LolB is an outer-membrane lipoprotein of Pseudomonadota that receives other lipoproteins and helps install them in that membrane. The site of interest spans several β-strands, their connecting loops and a short stretch of helix.

The target sequence: MIRTILGWALALAILSGCASAPQFPARPPAAQIEQFAFSGRIAVRQGEVRHNARVDWRHATGRDEILLTTPFGQGVAELTRDASGARLVLADQRRFVADDWSTLAQQVFGFPLPLGTSARWLLGDVADTEGWRVTIVERESAAVDALPTVFELERDDIAVRLKIDEWIEVK

The binder, a nanobody, starts as: EVQLVESGGGLVQPGGSLRLSCAASGGTSNFGARGWFRQAPGKEREFVAAIVRLLGTTAYADSVKGRFTISADNSKNTAYLQMNSLKPEDTAVYYCAKANDDDGIDWGQGTLVTVSS

Structure prediction before any mutation:
């Protein structure tokens, strides 16, 4: 009886372990997200007047770019924020600049918008809402890492509904 | 059901002016974005102008900038298109448009503008 088993043991060591487990992290926990983008729809009621727009928002720490477009697909406003300040450019070429978003919002809309913290509200962190009533109405799913998809914001005679159609580039 | 009714179309000589109106009725009384589109014979419908109430912002197609002005009267739920310095190439059926709450567009029936040389 001849035992010839020793010559084949080395061939199996090369084939082990090619299960690519996709996973960590497809998306960080919400508290660790530093960048995101989304596309969505915003409805604003101010007194008896209602406004609708599509919104494309790109956020990183210390930077924001927001494009507002009509449902017709025409760009009407571009908002930017960075270390040098806040800027709004309208399609009719009117330009507004300020040191920060809250000052810019007061100049343009007549009420402050706390954009420094509102990016965190979009990620579900509503611990400090700065006088706004912020309600997360819907999320992507029941999953632990699901992000909000429908918001309602209220202050004085201003009511805002934001519907996020797609979260993009969440890192 | 939102209904949009255009009026003010007609025949005009080159260099003339017309003012189109678009009254909205039915549905909720709101004013988000209003627009005008046009379709010339044998061509696709093209954008002309839009107005967004929240920012008071207007946008125009390049071919009409400086000649056309969109405006709105919120108390009448009506949008207007003032068309000045009209050219034969402005001849088209003009449609008003209103953004609706479902991210869609409500269209009017159209009004014919003819600029004859």
């Amino acid at each position: 009886m001849i035992r010839t088993i020793l010559g084949w043991a080395l061939a199996l060591a090369i084939l082990s372990g090619c299960a690519s487990a996709p996973q960590f992290p497809a998306r960080p926990p919400a508290a660790q997200i530093e960048q995101f983008a989304f596309s969505g729809r915003i409805a604003v009621r101010q007194g008896e007047v209602r406004h609708n727009a599509r919104v494309d928002w790109r956020h990183a720490t210390g930077r924001d770019e927001i494009l507002l477009t009509t449902p017709f697909g025409q760009g009407v406003a571009e908002l930017t924020r960075d270390a040098s300040g806040a800027r709004l450019v309208l399609a009719d070429q009117r330009r507004f600049v300020a040191d920060d978003w809250s000052t810019l919002a007061q100049q343009v809309f007549g009420f402050p918008l706390p954009l420094g913290t509102s990016a965190r509200w979009l990620l579900g962190d509503v611990a400090d809402t700065e006088g706004w009533r912020v309600t997360i109405v819907e999320r992507e799913s029941a999953a632990v890492d699901a992000l909000p998809t429908v918001f309602e914001l209220e202050r004085d005679d201003i009511a805002v509904r934001l519907k996020i159609d797609e979260w993009i580039e969440v890192k | 059901e939102v209904q949009l009714v255009e009026s003010g179309g007609g025949l005009v000589q080159p260099g003339g002016s017309l003012r189109l109106s678009c009254a909205a009725s039915g549905g909720t009384s709101n004013f988000g974005a209003r627009g005008w589109f046009r379709q010339a014979p044998g061509k696709e419908r093209e954008f002309v102008a839009a107005i967004v109430r929240l920012l008071g912002t207007t946008a125009y197609a390049d071919s009409v900038k400086g000649r056309f002005t969109i405006s709105a009267d919120n108390s009448k739920n009506t949008a207007y298109l003032q068309m000045n310095s009209l050219k034969p190439e402005d001849t088209a059926v003009y449609y008003c448009a209103k953004a609706n709450d479902d991210d869609g567009i409500d269209w009017g029936q159209g009004t014919l503008v003819t600029v004859s040389s």

Residues are numbered sequentially along each chain, not by an antibody scheme. Initially, binder residues from the framework, CDR1, CDR2 and CDR3 gather around LolB's Phe72, while CDR2 also reaches the target's Val76, Leu90 and Phe109. Each design mutates the best one so far, the parent, and is compared with it. All structures and outcomes here are computed predictions, untested at the bench.

## Design 1: position 30

With asparagine 30 to lysine in CDR1, predicted affinity falls. Asn30 only grazes LolB's Arg50, and the lysine finds no stable partner. Binder Val52 gains contact with target Thr70, but the parent stays.

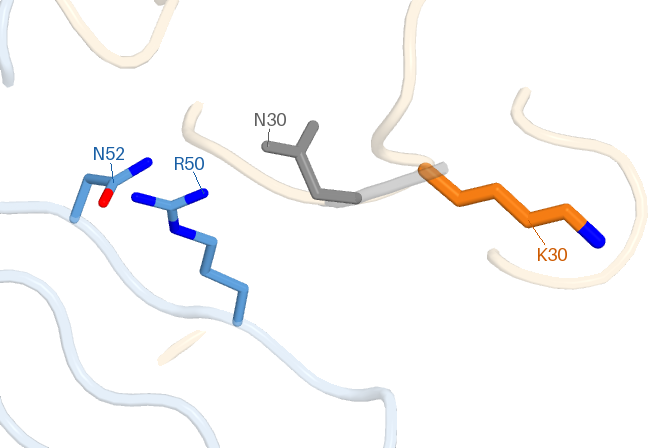
Asparagine 30 to lysine near Arg50 and Asn52, with the old side chain gray, the new one orange and target residues blue. These views use one predicted model apiece and draw its polar contacts as dashes; the text goes by what most predictions agree on, which may be fewer bonds.

## Design 2: positions 33 and 57

With alanine 33 to valine in CDR1 and threonine 57 to valine in CDR2, the binder is predicted to bind more avidly. Val33 keeps the contacts with LolB's Thr70 and Phe72 and adds Pro71. Val57 lies against the target's Val76 and Leu90, as threonine did, but without a hydroxyl. Both seem to suit these greasy surfaces, though neither can be credited alone. This becomes the parent.

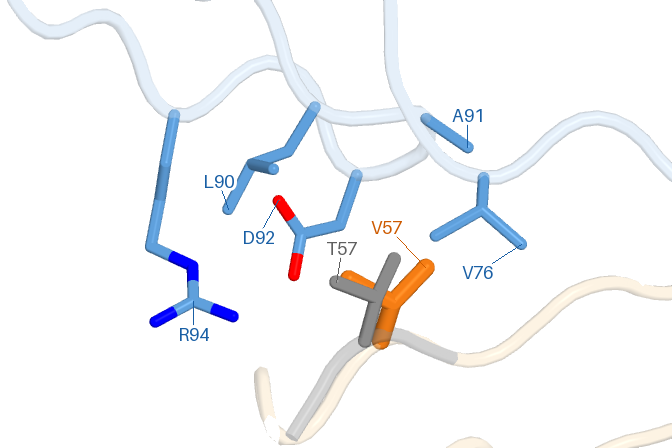
Threonine 57 to valine, with the target's Val76, Leu90 and Arg94.

## Design 3: position 31

Mutating phenylalanine 31 to methionine in CDR1 leaves the modelled complex about as stable. The ring merely brushes LolB's Arg50, so there seems little to lose when methionine makes no lasting contact. The parent is kept.

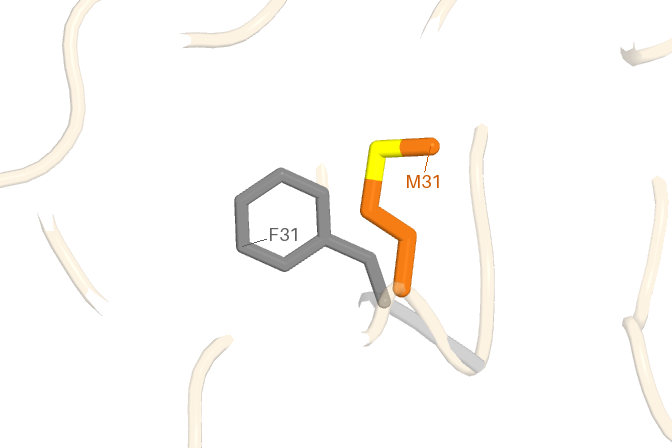
Phenylalanine 31 to methionine, with no target residue close enough to draw.

## Design 4: position 103

Predicted binding improves with aspartate 103 to asparagine in CDR3. The salt bridge to LolB's Arg54 goes, but the amide stays against Arg41, reaches Pro71, and hydrogen-bonds to Asn52 and the backbone of Ile42 and Ala53, all on the target. Unlike a carboxylate, it can donate hydrogen bonds as well as accept them, which probably suits these strands. Binder Ala99 and Asn100 also engage target Asn52. The mutation is carried forward.

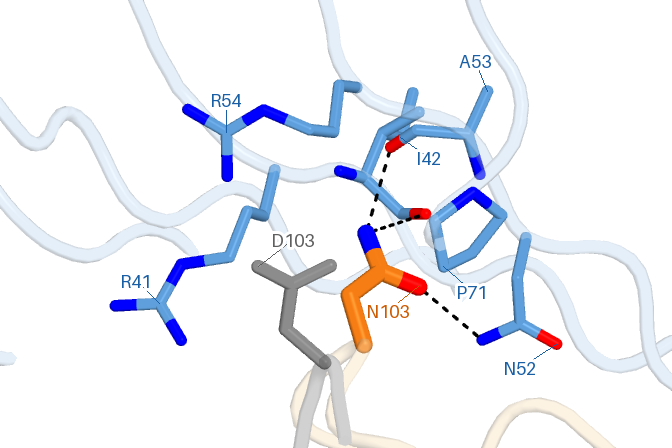
Aspartate 103 to asparagine among the target's Arg41, Ile42, Asn52, Ala53, Arg54 and Pro71.

## Design 5: position 99

For the alanine 99 to serine variant in CDR3, expected affinity drops. Alanine touches LolB's Asn52 and Pro71, whereas serine retains only Pro71. The hydroxyl apparently earns nothing here, and Ala99 stays.

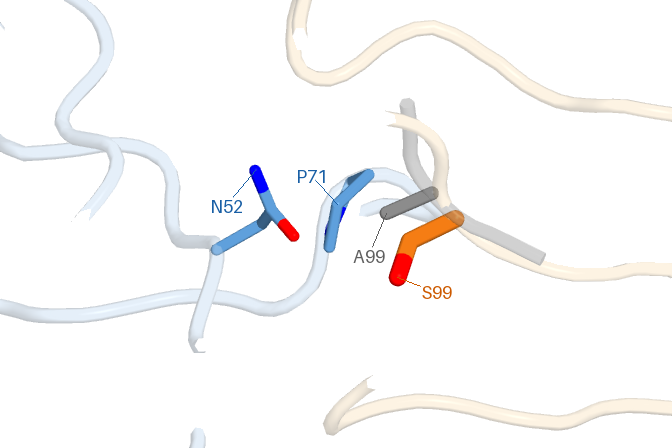
Alanine 99 to serine beside the target's Asn52 and Pro71.

## Design 6: position 30

With asparagine 30 to aspartate, the binder is predicted to bind less avidly. In the current parent, Asn30 pairs backbone to backbone with LolB's Glu48 and Arg50. Aspartate forms a salt bridge to that arginine, but the pairing disappears, as does binder Gly32's backbone bond to it. That looks like a poor trade, and it is not kept.

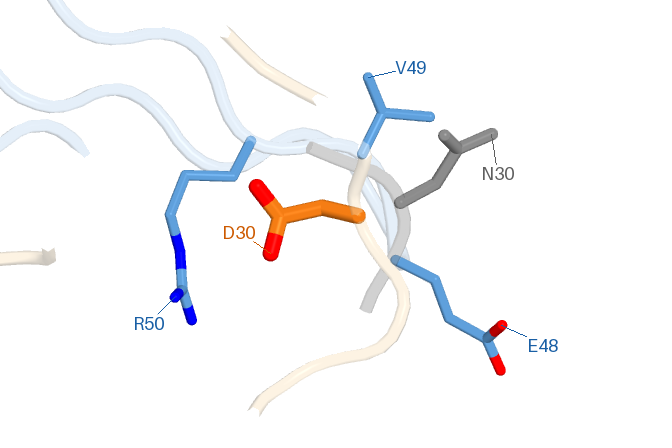
Asparagine 30 to aspartate by the target's Glu48, Val49 and Arg50.

## Design 7: positions 28 and 100

Together, threonine 28 to tyrosine in CDR1 and asparagine 100 to tyrosine in CDR3 destabilize the modelled complex. Position 28 goes from skimming LolB's Glu48 to leaning on Arg50, while position 100 loses its backbone hydrogen bond to target Asn52. Binder Asp101 picks up such a bond, but Asn103 lets go of the target backbone. The blame cannot be divided from this pair, and the parent stands.

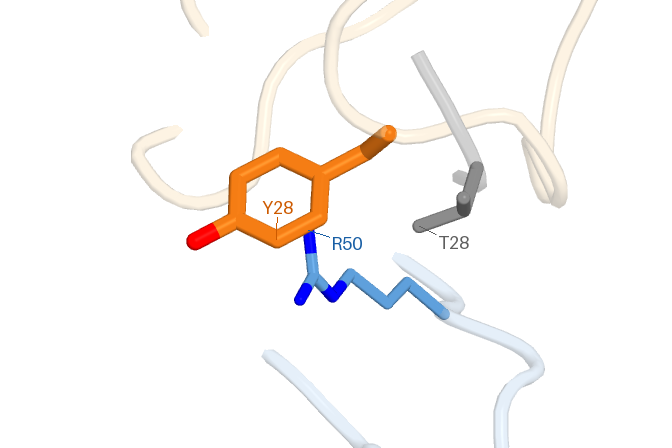
Threonine 28 to tyrosine near the target's Arg50, with the old binder laid onto the new pose.

## Design 8: position 35

Computed binding worsens with glycine 35 to serine in CDR1. Serine presses on LolB's Phe72, which glycine hardly reaches, but binder Ala50 loses that ring and Asn103 loses its bond to target Ile42. The added atoms may crowd the ring's pocket. Gly35 is retained.

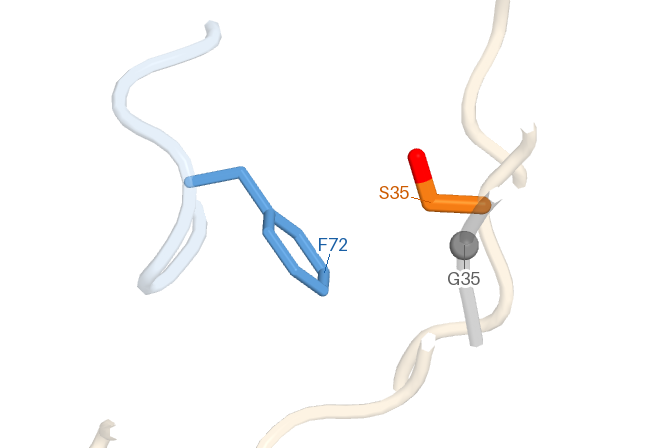
Glycine 35 to serine against the target's Phe72.

## Design 9: position 100

For asparagine 100 to tyrosine alone, predicted affinity declines. The backbone bond to LolB's Asn52 is lost again, along with binder Ala99's contact there and Asn103's bond to target Ile42. The bulky ring may unsettle CDR3, and could account for the loss in design 7. Asn100 stays.

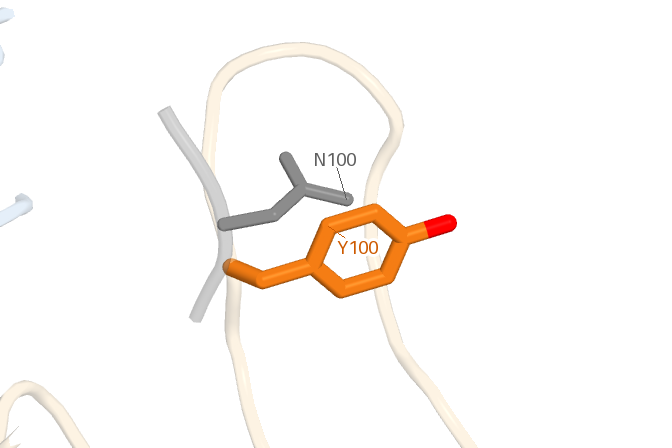
Asparagine 100 to tyrosine, with no target residue within drawing range.

## Design 10: position 28

With threonine 28 to arginine, the binder is expected to bind much as before. Threonine scarcely meets LolB's Glu48, while arginine lies along Arg50, where added contact and like-charge repulsion perhaps cancel. The parent is unchanged.

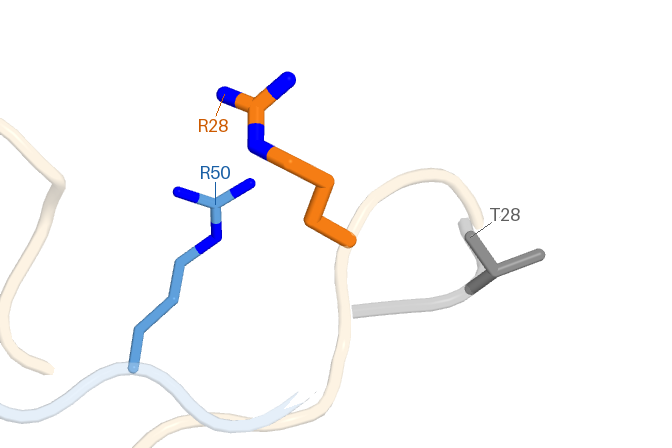
Threonine 28 to arginine beside the target's Arg50, with the old binder superposed on the new pose.

## Design 11: position 30

On the current parent, asparagine 30 to lysine stabilizes the predicted complex. Lysine keeps asparagine's backbone bonds to LolB's Glu48 and Arg50 and its contact with Val49, so the contacts do not explain the gain. The same mutation lost ground in design 1, when that pairing was absent, which suggests its value depends on how CDR1 is seated. This is the new parent.

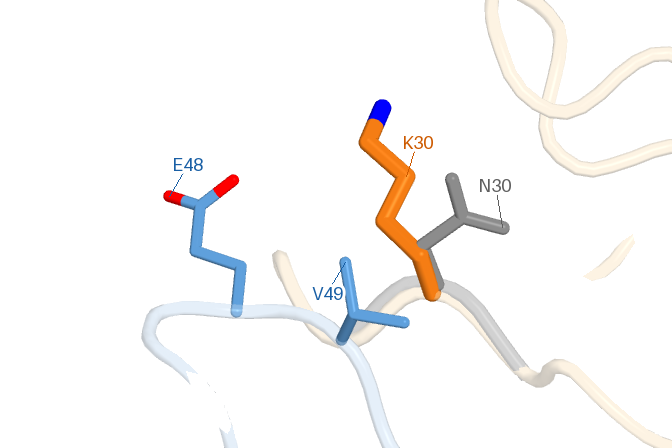
Asparagine 30 to lysine next to the target's Glu48 and Val49.

## Design 12: position 56

Predicted binding worsens sharply with glycine 56 to aspartate in CDR2. Either residue only skirts LolB's Asp92 and Arg94, though the carboxylate may be unwelcome near the former. Farther off, the binder gains some nonpolar contacts, but Ser29 loses its hydrogen bond to target Arg50, and Lys30 releases target Glu48 and Val49. The mutation is dropped.

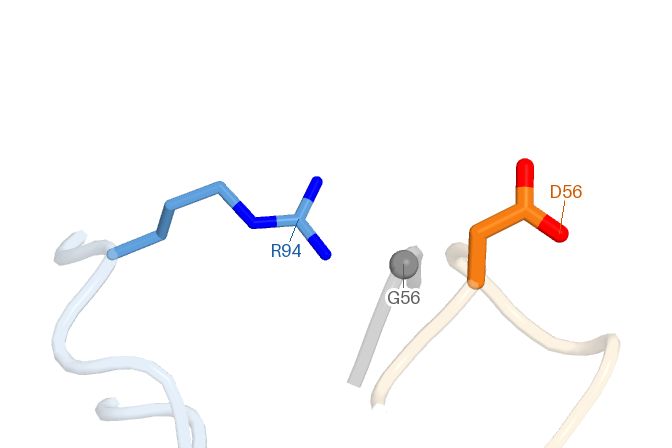
Glycine 56 to aspartate near the target's Arg94.

## Design 13: position 31

For the phenylalanine 31 to aspartate variant, modelled affinity falls. In this parent the ring rests on LolB's Arg50. Aspartate forms a salt bridge there instead, as does binder Asp101, but binder Lys98 comes close to the same positive charge, and Ser29 and Lys30 lose packing against the target strand. Charge pairing again seems a poor substitute for fit, and Phe31 remains.

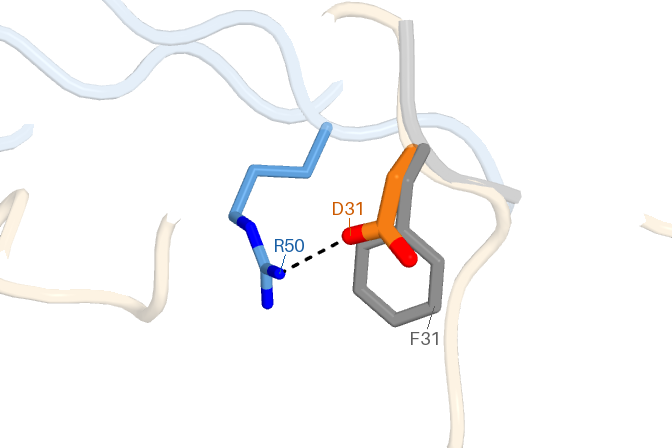
Phenylalanine 31 to aspartate facing the target's Arg50.

## Design 14: position 56

With glycine 56 to glutamine, the binder is expected to bind about as avidly. The faint contact with LolB's Asp92 and Arg94 gives way to a backbone hydrogen bond to Arg94. Since a larger side chain is tolerated, aspartate's trouble was probably its charge or particular shape. The parent is retained.

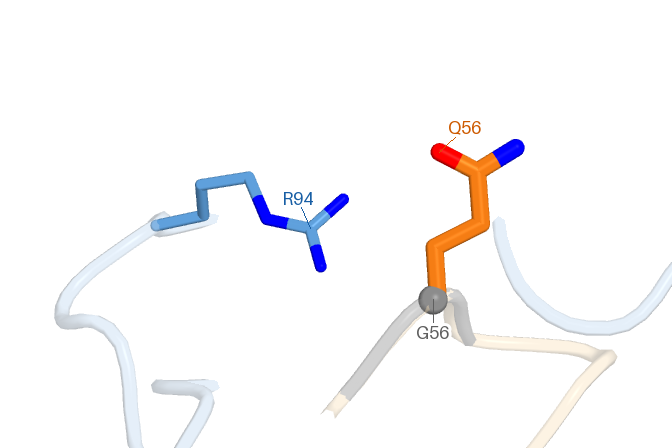
Glycine 56 to glutamine beside the target's Arg94.

## Design 15: positions 97 and 105

Combining alanine 97 to tyrosine and isoleucine 105 to glutamate, both in CDR3, greatly destabilizes the predicted complex. Both original residues cradle LolB's Phe72. The variant cannot be placed reliably, so its contacts are unknown. Bulk and charge in a hydrophobic pocket are each plausible causes, and neither mutation is kept.

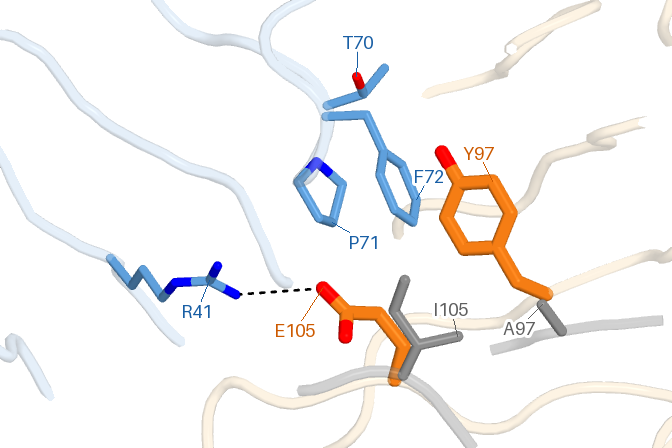
Alanine 97 to tyrosine and isoleucine 105 to glutamate, with the target's Arg41, Thr70, Pro71 and Phe72.

## Design 16: position 34

Computed binding weakens with arginine 34 to valine in CDR1. Both residues are marginal to LolB's Phe72, and binder Val33 even gains contact with target Pro71, so the interface offers no explanation. Arg34 stays.

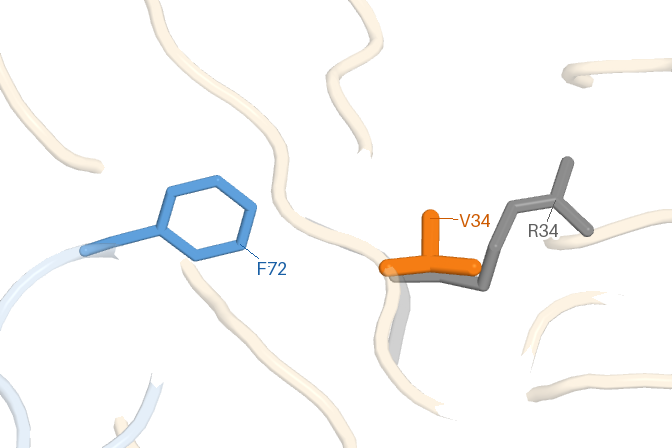
Arginine 34 to valine near the target's Phe72.

## Design 17: positions 28 and 55

With threonine 28 to histidine and leucine 55 to methionine, the latter in CDR2, predicted affinity falls. Position 28 remains peripheral, brushing LolB's Arg50 instead of Glu48. Methionine keeps the contact with target Leu90 and the backbone bond to Arg94, but exchanges Phe109 for Phe96 and Val108. Binder Lys30 and Phe31 lose packing, while Val33 and Val57 gain some. Neither mutation can be singled out, and the parent stands.

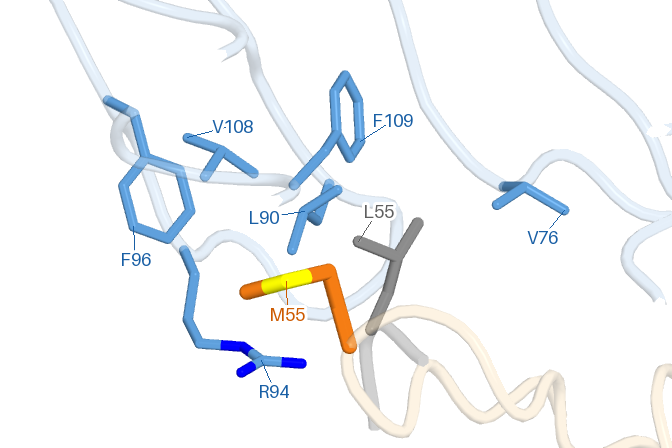
Leucine 55 to methionine among the target's Leu90, Arg94, Phe96, Val108 and Phe109.

## What LolB asks of a binder

Design 11 is the best overall, carrying Lys30, Val33, Val57 and Asn103. It is predicted to bind far better than the starting nanobody, with a confidently modelled interface.

Its sequence: EVQLVESGGGLVQPGGSLRLSCAASGGTSKFGVRGWFRQAPGKEREFVAAIVRLLGVTAYADSVKGRFTISADNSKNTAYLQMNSLKPEDTAVYYCAKANDDNGIDWGQGTLVTVSS

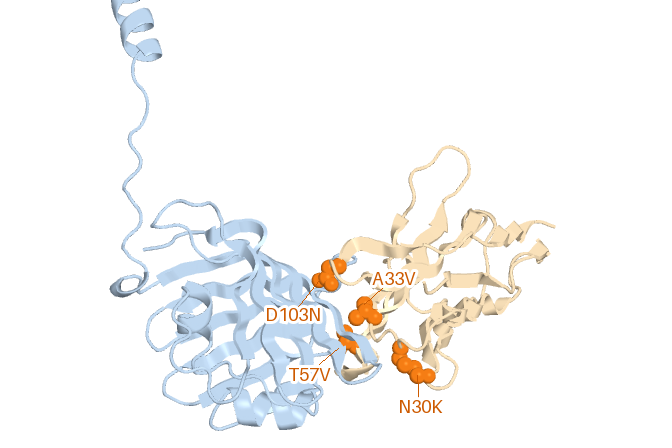
The final complex, with LolB pale blue, the binder pale orange and side chains that differ from the start as orange spheres.

The predictions favor a nonpolar pocket for LolB's Phe72, built from binder Val33, Phe37, Ala50, Ala97 and Ile105, with glycine left at 35. They also favor aliphatic CDR2 residues, Val52, Leu54, Leu55 and Val57, over the target's Val76, Leu90 and Phe109.

Along the strands, the models prefer hydrogen bonding to added salt bridges. Binder Lys30 and Gly32 pair with the target backbone at Glu48 and Arg50, with Phe31 against the arginine. In CDR3, a neutral amide at 103 bonds to the target's Ile42, Asn52 and Ala53, supported by a small Ala99 and by Asn100.

They argue against aspartate at binder positions 30, 31 and 56, serine at 35 or 99, tyrosine at 100, valine at 34, and bulk combined with charge around LolB's Phe72.